# Nanobody replacements at the interface with an Arthrobacter YdhG-like protein

The target, a YdhG-like domain-containing protein from Arthrobacter: MADTIDEYIGALDEGLKEAAAKARRVIDAGLPEAESRMWHGHPVWFLDGEPVALLKAYSKYVTFGLWKGQQIKDPSGKLEAGSRRMASVKLASEQYVDEQLFADWLRQARELEQES

The starting nanobody (numbered sequentially, not by an antibody scheme): QVQLVESGGGSVQAGGSLRLSCAASGQTSSIDYFGWFRQAPGKEREGVAALLVESGFAYYADSVKGRFTVSLDNAKNTVYLQMNSLKPEDTALYYCAATSSKRVVLGNLSSWRYWGQGTQVTVSA

Predicted complex (target, then binder):
Amino acid sequence: MADTIDEYIGALDEGLKEAAAKARRVIDAGLPEAESRMWHGHPVWFLDGEPVALLKAYSKYVTFGLWKGQQIKDPSGKLEAGSRRMASVKLASEQYVDEQLFADWLRQARELEQES
Amino acid sequence: QVQLVESGGGSVQAGGSLRLSCAASGQTSSIDYFGWFRQAPGKEREGVAALLVESGFAYYADSVKGRFTVSLDNAKNTVYLQMNSLKPEDTALYYCAATSSKRVVLGNLSSWRYWGQGTQVTVSA
Repeated sequence: MADTIDEYIGALDEGLKEAAAKARRVIDAGLPEAESRMWHGHPVWFLDGEPVALLKAYSKYVTFGLWKGQQIKDPSGKLEAGSRRMASVKLASEQYVDEQLFADWLRQARELEQES
Repeated sequence: QVQLVESGGGSVQAGGSLRLSCAASGQTSSIDYFGWFRQAPGKEREGVAALLVESGFAYYADSVKGRFTVSLDNAKNTVYLQMNSLKPEDTALYYCAATSSKRVVLGNLSSWRYWGQGTQVTVSA
């Protein structure tokens, strides 16, 4: 059982570890004021106590999720709608981490929290 | 209603540059996205770039990433496509597009409401 985000990512299989590590760096940069910690067994980023972003590993991919992801303007079409307001993308390898695209998603996510 | 007029097409040798313009007129204040598309002979129209008006963020097709830049001059209601390091496979009729839809995908042509008539770009070897 991982107690830290570093332990969580470090325990992943190599391809997923690289994807998660790169995604973690992009999320940290896009949400610089966020508190990040393990929550419900996976990494979560919080702004003012509200969950904003997550990473969650599965057997074949890492999910990068956004709590208000359905309100994000995404011309790539890669954000897949989930329950309620959530949307996510599946990262099968490091190459699925599009830094500029993800940074713009995170900018929008941060702005949505500032308006609420 | 929005009208879009492209210009700046022409012929250039491989490795060269061209800048396309798209002048927008009409009810342009409601536009959320501008886009550039292209259609080579015998091929389907494909997305080249999308620009989100509110932030200036641009998303590019993999085939042009790093070579093409889209930009917007709000004062002139004009969208540009700077095309550098042109290749023969960039030869196509280039279209400007726009929409006020919140759910726009570069690869989904039906999400784009307004279209220009196109400007020809020809890249010779």

All structures, and the effects of every sequence change, were computed rather than measured.

## CDR2 and CDR3 along the target's loop

Round 1 changed the starting nanobody's alanine 50 to lysine in CDR2 and valine 104 to isoleucine in CDR3. Both old residues grazed Pro75 in a target loop, and Val104 also brushed Asp74. Predicted binding came out far weaker than for the starting design, which stayed the reference. No reliable pose emerged. A long, charged lysine may not have fitted where alanine sat, though the isoleucine could also have contributed.

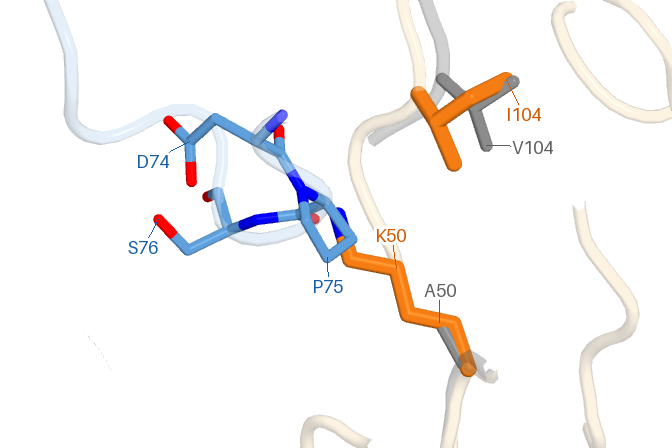
Alanine 50 to lysine and valine 104 to isoleucine, laid onto the earlier pose near target Asp74, Pro75 and Ser76, with old side chains gray, new ones orange and target residues blue. The close-ups each come from a single predicted structure, whose polar contacts are dashed; the description keeps to bonds found in a majority of the models.

Round 2 changed leucine 52 to isoleucine in CDR2, plus lysine 102 to threonine and arginine 103 to lysine in CDR3. Leu52 had packed against the target's Lys73, Lys102 had only skimmed it, and Arg103 had no stable partner. The variant's modelled hold was firmer, and it became the reference with all three replacements. Ile52 lay against both Lys73 and Pro75, while neither new CDR3 residue made lasting contact. Better nonpolar packing may have helped, as may removing a positive charge near Lys73, but the effects were not separated.

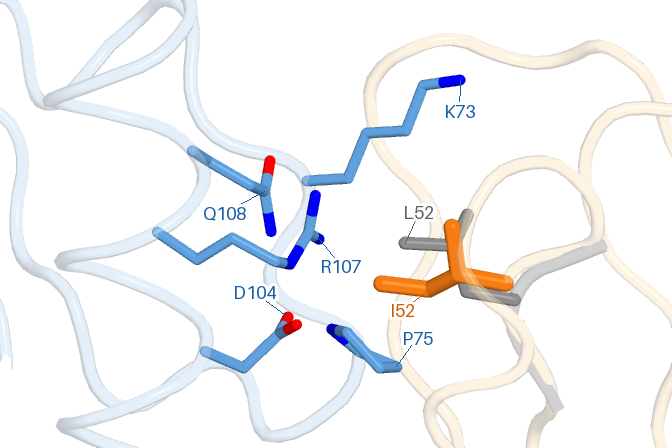
Leucine 52 to isoleucine, with target Lys73, Pro75, Asp104, Arg107 and Gln108.

Round 3 changed phenylalanine 57 to histidine and tyrosine 59 to leucine, both in CDR2. Phe57 had rested on Gln100, Leu101 and Asp104 of a target helix, while Tyr59 spanned the target's Pro75, Ser76 and Leu101. Against the reference, the pair was predicted to lose heavily on binding and was dropped. The complex could not be placed with confidence. Shrinking both rings' worth of surface at once probably left Leu101 poorly covered.

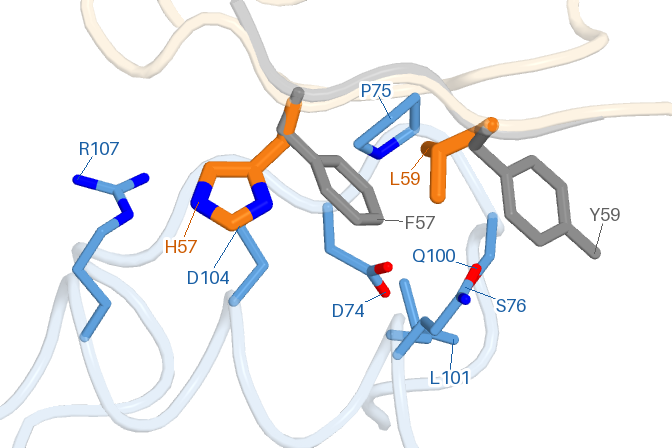
Phenylalanine 57 to histidine and tyrosine 59 to leucine, laid onto the earlier pose by target Pro75, Ser76, Gln100, Leu101 and Asp104.

Round 4 changed valine 104 to isoleucine and valine 105 to arginine in CDR3. Val104 had lightly met the target's Asp74 and Pro75, and Val105 had sat against its Gly77. The variant showed much poorer predicted binding, without a dependable pose, and was discarded. Glycine lets a partner approach the backbone closely, which may suit compact valine better than arginine. Ile104 had also been present in round 1, however, so it remained a suspect.

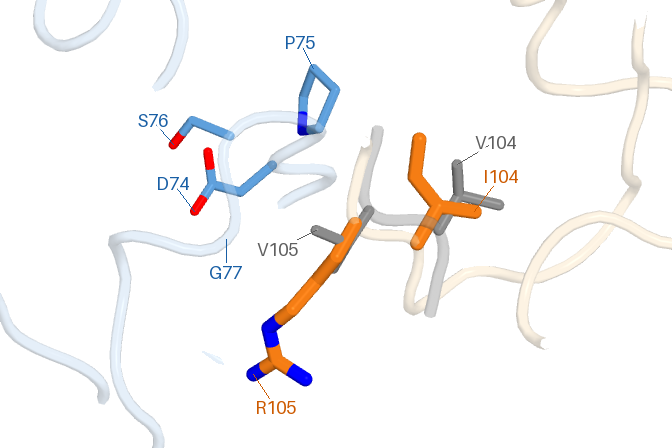
Valine 104 to isoleucine and valine 105 to arginine, beside target Asp74 through Gly77.

Round 5 changed tyrosine 59 to threonine and, in CDR3, leucine 106 to proline. Tyr59 had covered the target's Pro75, Ser76 and Leu101, and Leu106 had formed a backbone-to-backbone hydrogen bond with Pro75. The calculation indicated a large loss in affinity, so the reference stood.

Thr59 kept only Pro75, and Pro106 just grazed Pro75 and Gly77. The binder's Phe57 gained contact with Pro75, evidently without compensating. Proline has no amide hydrogen to donate, which would explain the missing bond, while threonine was probably too short to span loop and helix.

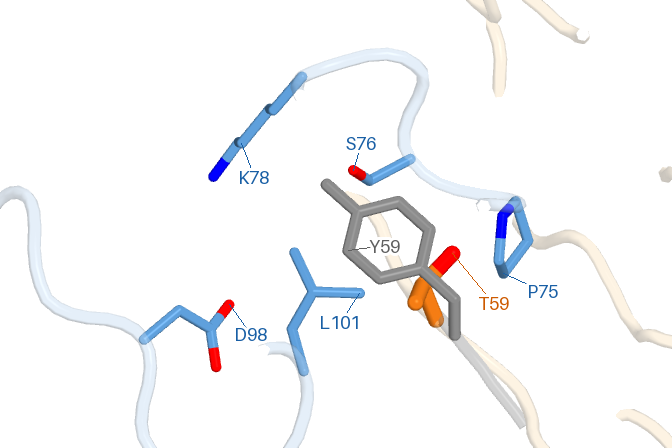
Tyrosine 59 to threonine, with target Pro75, Ser76, Lys78, Asp98 and Leu101.

## The helix face and its charged neighbours

Round 6 changed the binder's phenylalanine 57 to arginine and valine 105 to aspartate. The former had packed on the target's Gln100, Leu101 and Asp104, the latter on Gly77. This binder was predicted to be far looser than the reference and was set aside. No trustworthy pose supported a pairing of Arg57 with the target's Asp104. Both replacements put charges into packing sites, where shedding their water was probably costly.

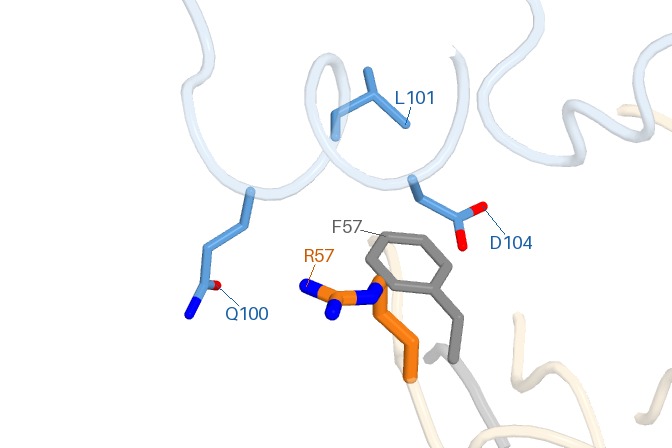
Phenylalanine 57 to arginine, facing target Gln100, Leu101 and Asp104.

Round 7 changed serine 55 to leucine in CDR2, phenylalanine 57 to leucine and valine 104 to threonine. Ser55 had hydrogen-bonded to the target's Arg107, Phe57 had lain on the same helix, and Val104 had brushed the Pro75 loop. With these replacements, computed binding was far weaker, and none was kept. The pose was uncertain. Leucine offers neither serine's hydroxyl nor phenylalanine's flat face, so two holds on the helix may have loosened together.

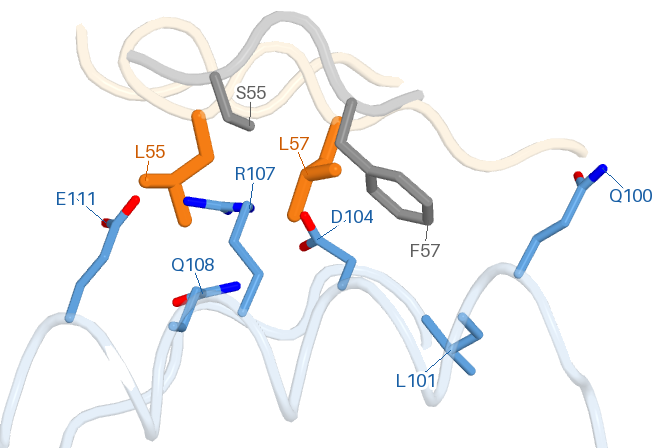
Serine 55 to leucine and phenylalanine 57 to leucine, laid onto the earlier pose near target Gln100, Leu101, Asp104 and Arg107.

Round 8 changed glutamate 54 to aspartate in CDR2, phenylalanine 57 to leucine and valine 104 to arginine. Glu54 had formed a salt bridge with the target's Lys73 while sitting near its like-charged Glu111. Phe57 had covered the helix around Leu101, and Val104 had skimmed Asp74 and Pro75. The predicted hold was much looser than the reference's, with no settled pose, and the variant was dropped. Aspartate preserved the charge, making the lost ring or the bulky arginine the likelier cause.

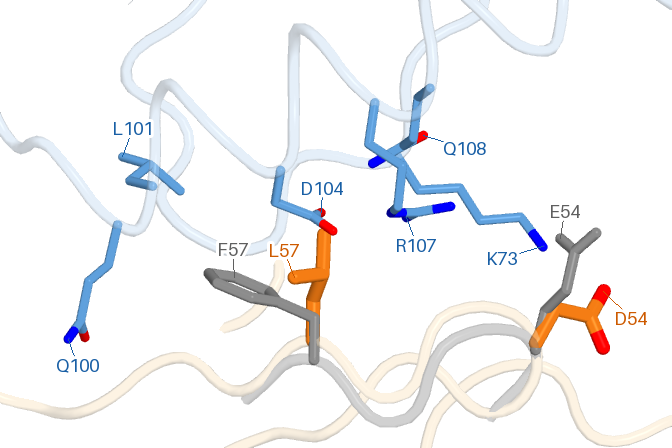
Glutamate 54 to aspartate and phenylalanine 57 to leucine, laid onto the earlier pose by target Lys73, Gln100, Leu101 and Asp104.

Round 9 changed aspartate 32 to leucine and tyrosine 33 to valine in CDR1, along with serine 55 to glutamate. Asp32 had salt-bridged to the target's Lys73, Tyr33 had packed against that lysine, and Ser55 had bonded to Arg107. The variant was expected to lose to the reference by a wide margin and was not retained. No convincing pose was found. Lys73 presumably lost both a charge partner and its aromatic cover, and Glu55 may have been unwelcome near the target's acidic Asp104 and Glu111.

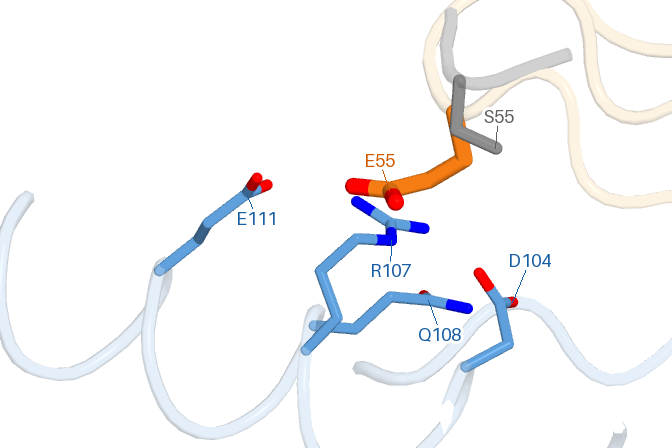
Serine 55 to glutamate, laid onto the earlier pose near target Asp104, Arg107, Gln108 and Glu111.

## CDR2 between loop and helix

Round 10 changed the binder's glutamate 54 to aspartate and tyrosine 59 to histidine. Glu54 had paired with the target's Lys73 close to Glu111, and Tyr59 had touched Pro75, Ser76 and Leu101. The variant showed poorer predicted binding and was not adopted, though the drop was less severe than the earlier ones.

Asp54 kept the salt bridge and no longer sat close to Glu111. His59 held Pro75 and Ser76 but lost Leu101. That missing contact was the more plausible cost: a smaller ring could apparently cover the loop without reaching the helix.

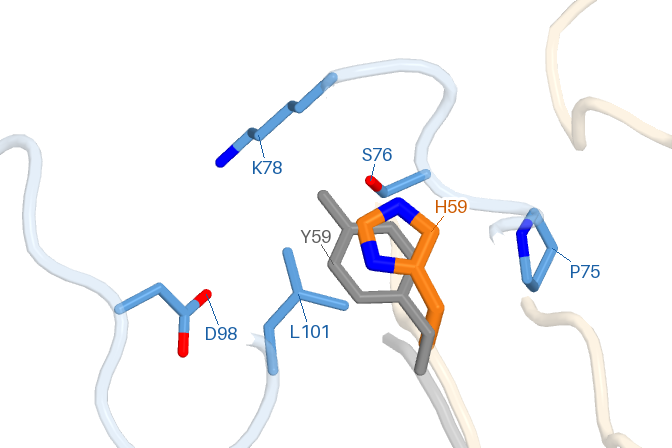
Tyrosine 59 to histidine, with target Pro75, Ser76, Lys78, Asp98 and Leu101.

Round 11 changed phenylalanine 57 to tyrosine and valine 105 to leucine. The old residues had rested on the target's helix around Leu101 and on Gly77, respectively. The prediction was a steep loss in affinity, leaving the reference unchanged. These conservative replacements gave no reliable pose, so contacts could not explain the result. Either site may have had too little room for even an added hydroxyl or carbon.

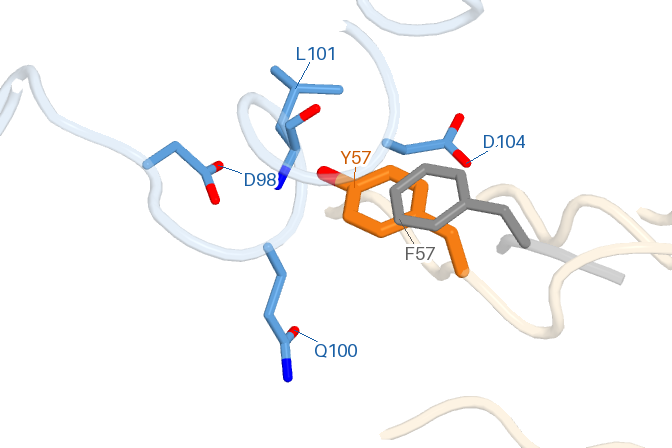
Phenylalanine 57 to tyrosine, beside target Asp98, Gln100, Leu101 and Asp104.

Round 12 changed serine 55 to glutamine and phenylalanine 57 to isoleucine. Ser55 had bonded to the target's Arg107, and Phe57 had packed on Gln100, Leu101 and Asp104. This binder was modelled as far looser than the reference, lacked a credible pose and was discarded. Glutamine can hydrogen-bond and isoleucine is hydrophobic, so length and shape may have mattered more than chemical class.

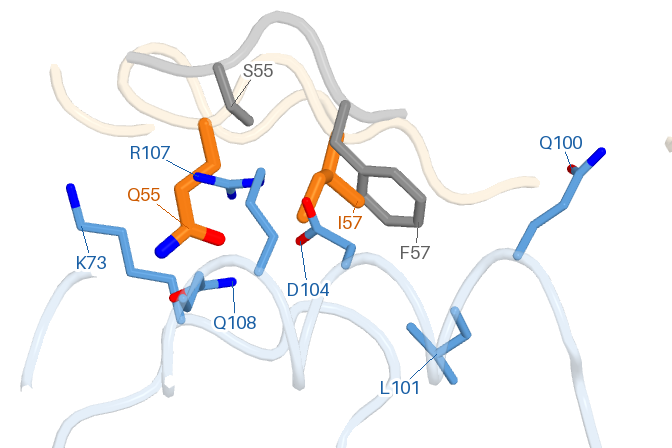
Serine 55 to glutamine and phenylalanine 57 to isoleucine, laid onto the earlier pose by target Gln100, Leu101, Asp104 and Arg107.

Round 13 changed isoleucine 52 to methionine and valine 105 to tryptophan. Ile52 had lain against the target's Lys73 and Pro75, and Val105 against Gly77. Predicted binding came out far weaker, and the reference stayed. The binder's placement was unresolved. Tryptophan may have pushed CDR3 off the loop, and flexible methionine may have packed less snugly than isoleucine.

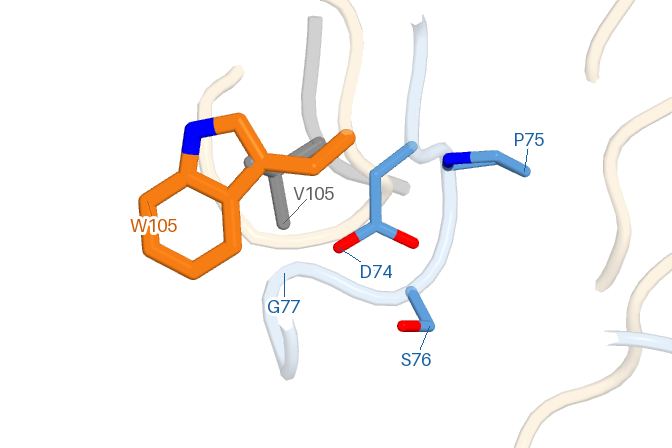
Valine 105 to tryptophan, beside target Asp74 through Gly77.

Round 14 changed phenylalanine 57 to leucine and tyrosine 59 to glutamine. Between them, the rings had covered the target's Pro75, Ser76, Gln100, Leu101 and Asp104. Judged against the reference, the computed hold was much looser, and neither replacement was kept. As in round 3, no firm pose emerged, consistent with Leu101 needing broad aromatic cover.

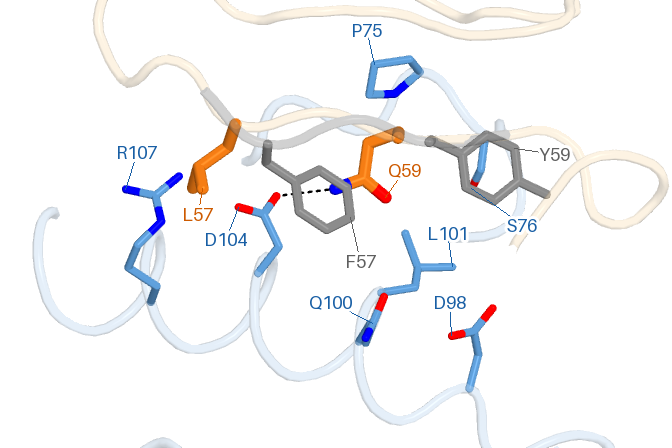
Phenylalanine 57 to leucine and tyrosine 59 to glutamine, with target Pro75, Ser76, Gln100, Leu101 and Asp104.

## CDR1 and CDR2 around Lys73 and Pro75

Round 15 changed the binder's tyrosine 33 to leucine, serine 55 to aspartate and valine 104 to phenylalanine. Tyr33 had leaned on the target's Lys73, Ser55 had bonded to Arg107, and Val104 had grazed Asp74 and Pro75. The trio was predicted to lose badly on binding and was dropped. Without a dependable pose, the cause stayed open. Removing the ring from Lys73, adding an acid near the helix's acids and crowding the loop were all plausible.

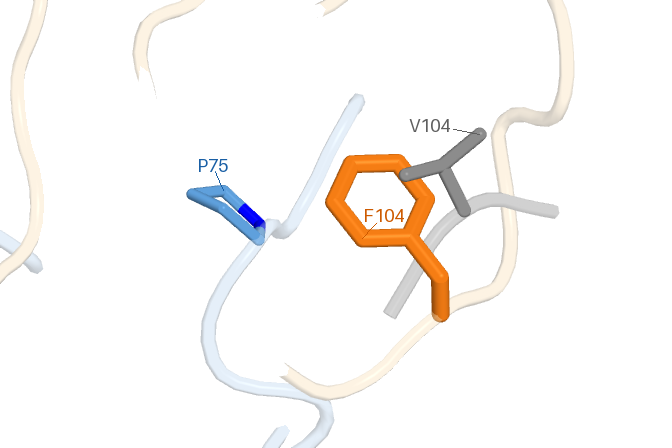
Valine 104 to phenylalanine, near target Pro75.

Round 16 changed serine 29 to phenylalanine and aspartate 32 to glutamate, both in CDR1. Ser29 had made no lasting target contact, and Asp32 had salt-bridged to the target's Lys73. The variant showed better predicted binding and became the reference, adding both replacements to those from round 2.

Glu32 kept the salt bridge, and Phe29 also stayed clear of the target. Elsewhere, the binder's Lys103 gained a hydrogen bond to the backbone of target Gln70. The longer acid may have met Lys73 more comfortably, or Phe29 may have reshaped CDR1, but neither was tested alone.

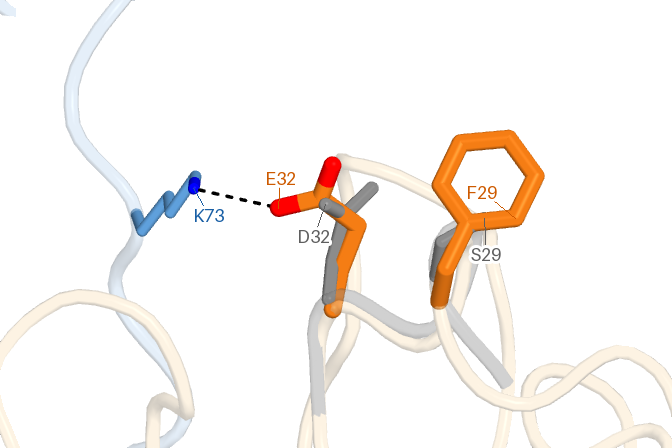
Aspartate 32 to glutamate and serine 29 to phenylalanine, with target Lys73.

Round 17 changed alanine 50 to valine and tyrosine 59 to isoleucine. Ala50 by then packed against the target's Pro75, and Tyr59 still spanned Pro75, Ser76 and Leu101. A large loss in affinity was predicted, so the reference stood.

Both new residues touched Pro75, but Ile59 missed Ser76 and Leu101. The salt bridge from the binder's framework Lys65 to target Asp98 disappeared, as did Lys103's bond to Gln70. These distant losses suggested that the binder had shifted, perhaps through extra bulk at position 50 or lost support at 59.

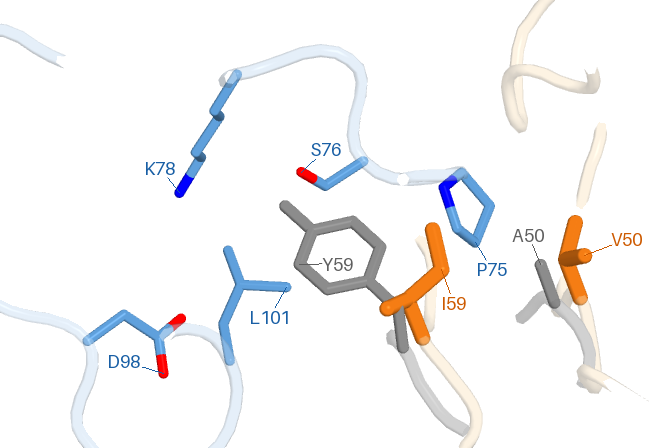
Alanine 50 to valine and tyrosine 59 to isoleucine, with target Pro75, Ser76, Lys78, Asp98 and Leu101.

Round 18 changed glutamate 54 to tryptophan, phenylalanine 57 to leucine and threonine 102 to aspartate. Glu54 had paired with the target's Lys73, Thr102 had skimmed it, and Phe57 had packed on the helix. The binder was computed to be far looser than the reference and was set aside. No reliable pose appeared. Any attraction between Asp102 and Lys73 apparently could not offset losing Glu54's charge and Phe57's ring.

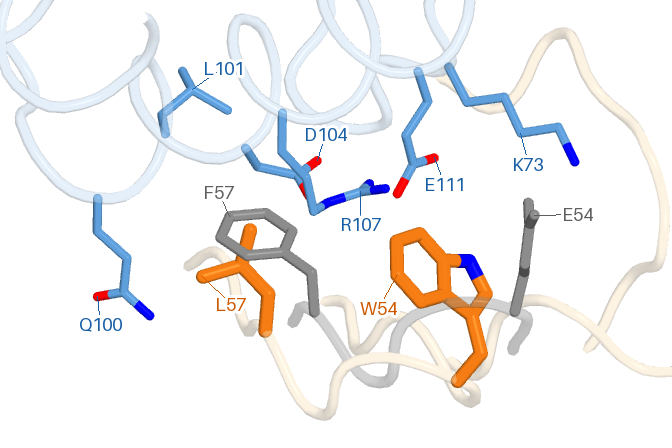
Glutamate 54 to tryptophan and phenylalanine 57 to leucine, with target Lys73, Gln100, Leu101, Asp104 and Arg107.

## What this target wants

The best design came from round 16 and carried Phe29, Glu32, Ile52, Thr102 and Lys103. It had a confidently modelled interface and was predicted to bind far better than the starting nanobody.

Its sequence: QVQLVESGGGSVQAGGSLRLSCAASGQTFSIEYFGWFRQAPGKEREGVAALIVESGFAYYADSVKGRFTVSLDNAKNTVYLQMNSLKPEDTALYYCAATSSTKVVLGNLSSWRYWGQGTQVTVSA

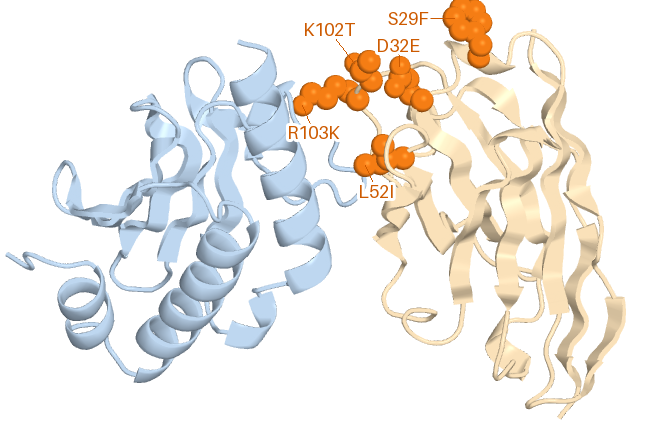
The final complex, with the target pale blue, the binder pale orange and side chains that differ from the start as orange spheres.

The predictions favored surrounding the target's Lys73 with acids at binder positions 32 and 54, plus packing from Tyr33 and Ile52. Along the rest of that loop, they favored small Ala50 against Pro75, compact Val105 against Gly77, and a residue at 106 able to keep the backbone hydrogen bond. Lysines at binder positions 65 and 103 added polar links to the target's Asp98 and Gln70.

On the helix, the models preferred the binder's Phe57 over target Gln100, Leu101 and Asp104, with Tyr59 connecting Leu101 to the loop. Every variant altering either ring fared worse, as did every one altering Val104, Val105 or Ser55, although Ser55's bond to Arg107 was not among the final contacts.

Because replacements always came in groups, these preferences were inferences. Taken together, the predictions favored modest adjustments around Lys73 and argued against shrinking the aromatic residues, putting proline at 106, or adding bulk or charge where the binder met the target's Pro75 and Gly77.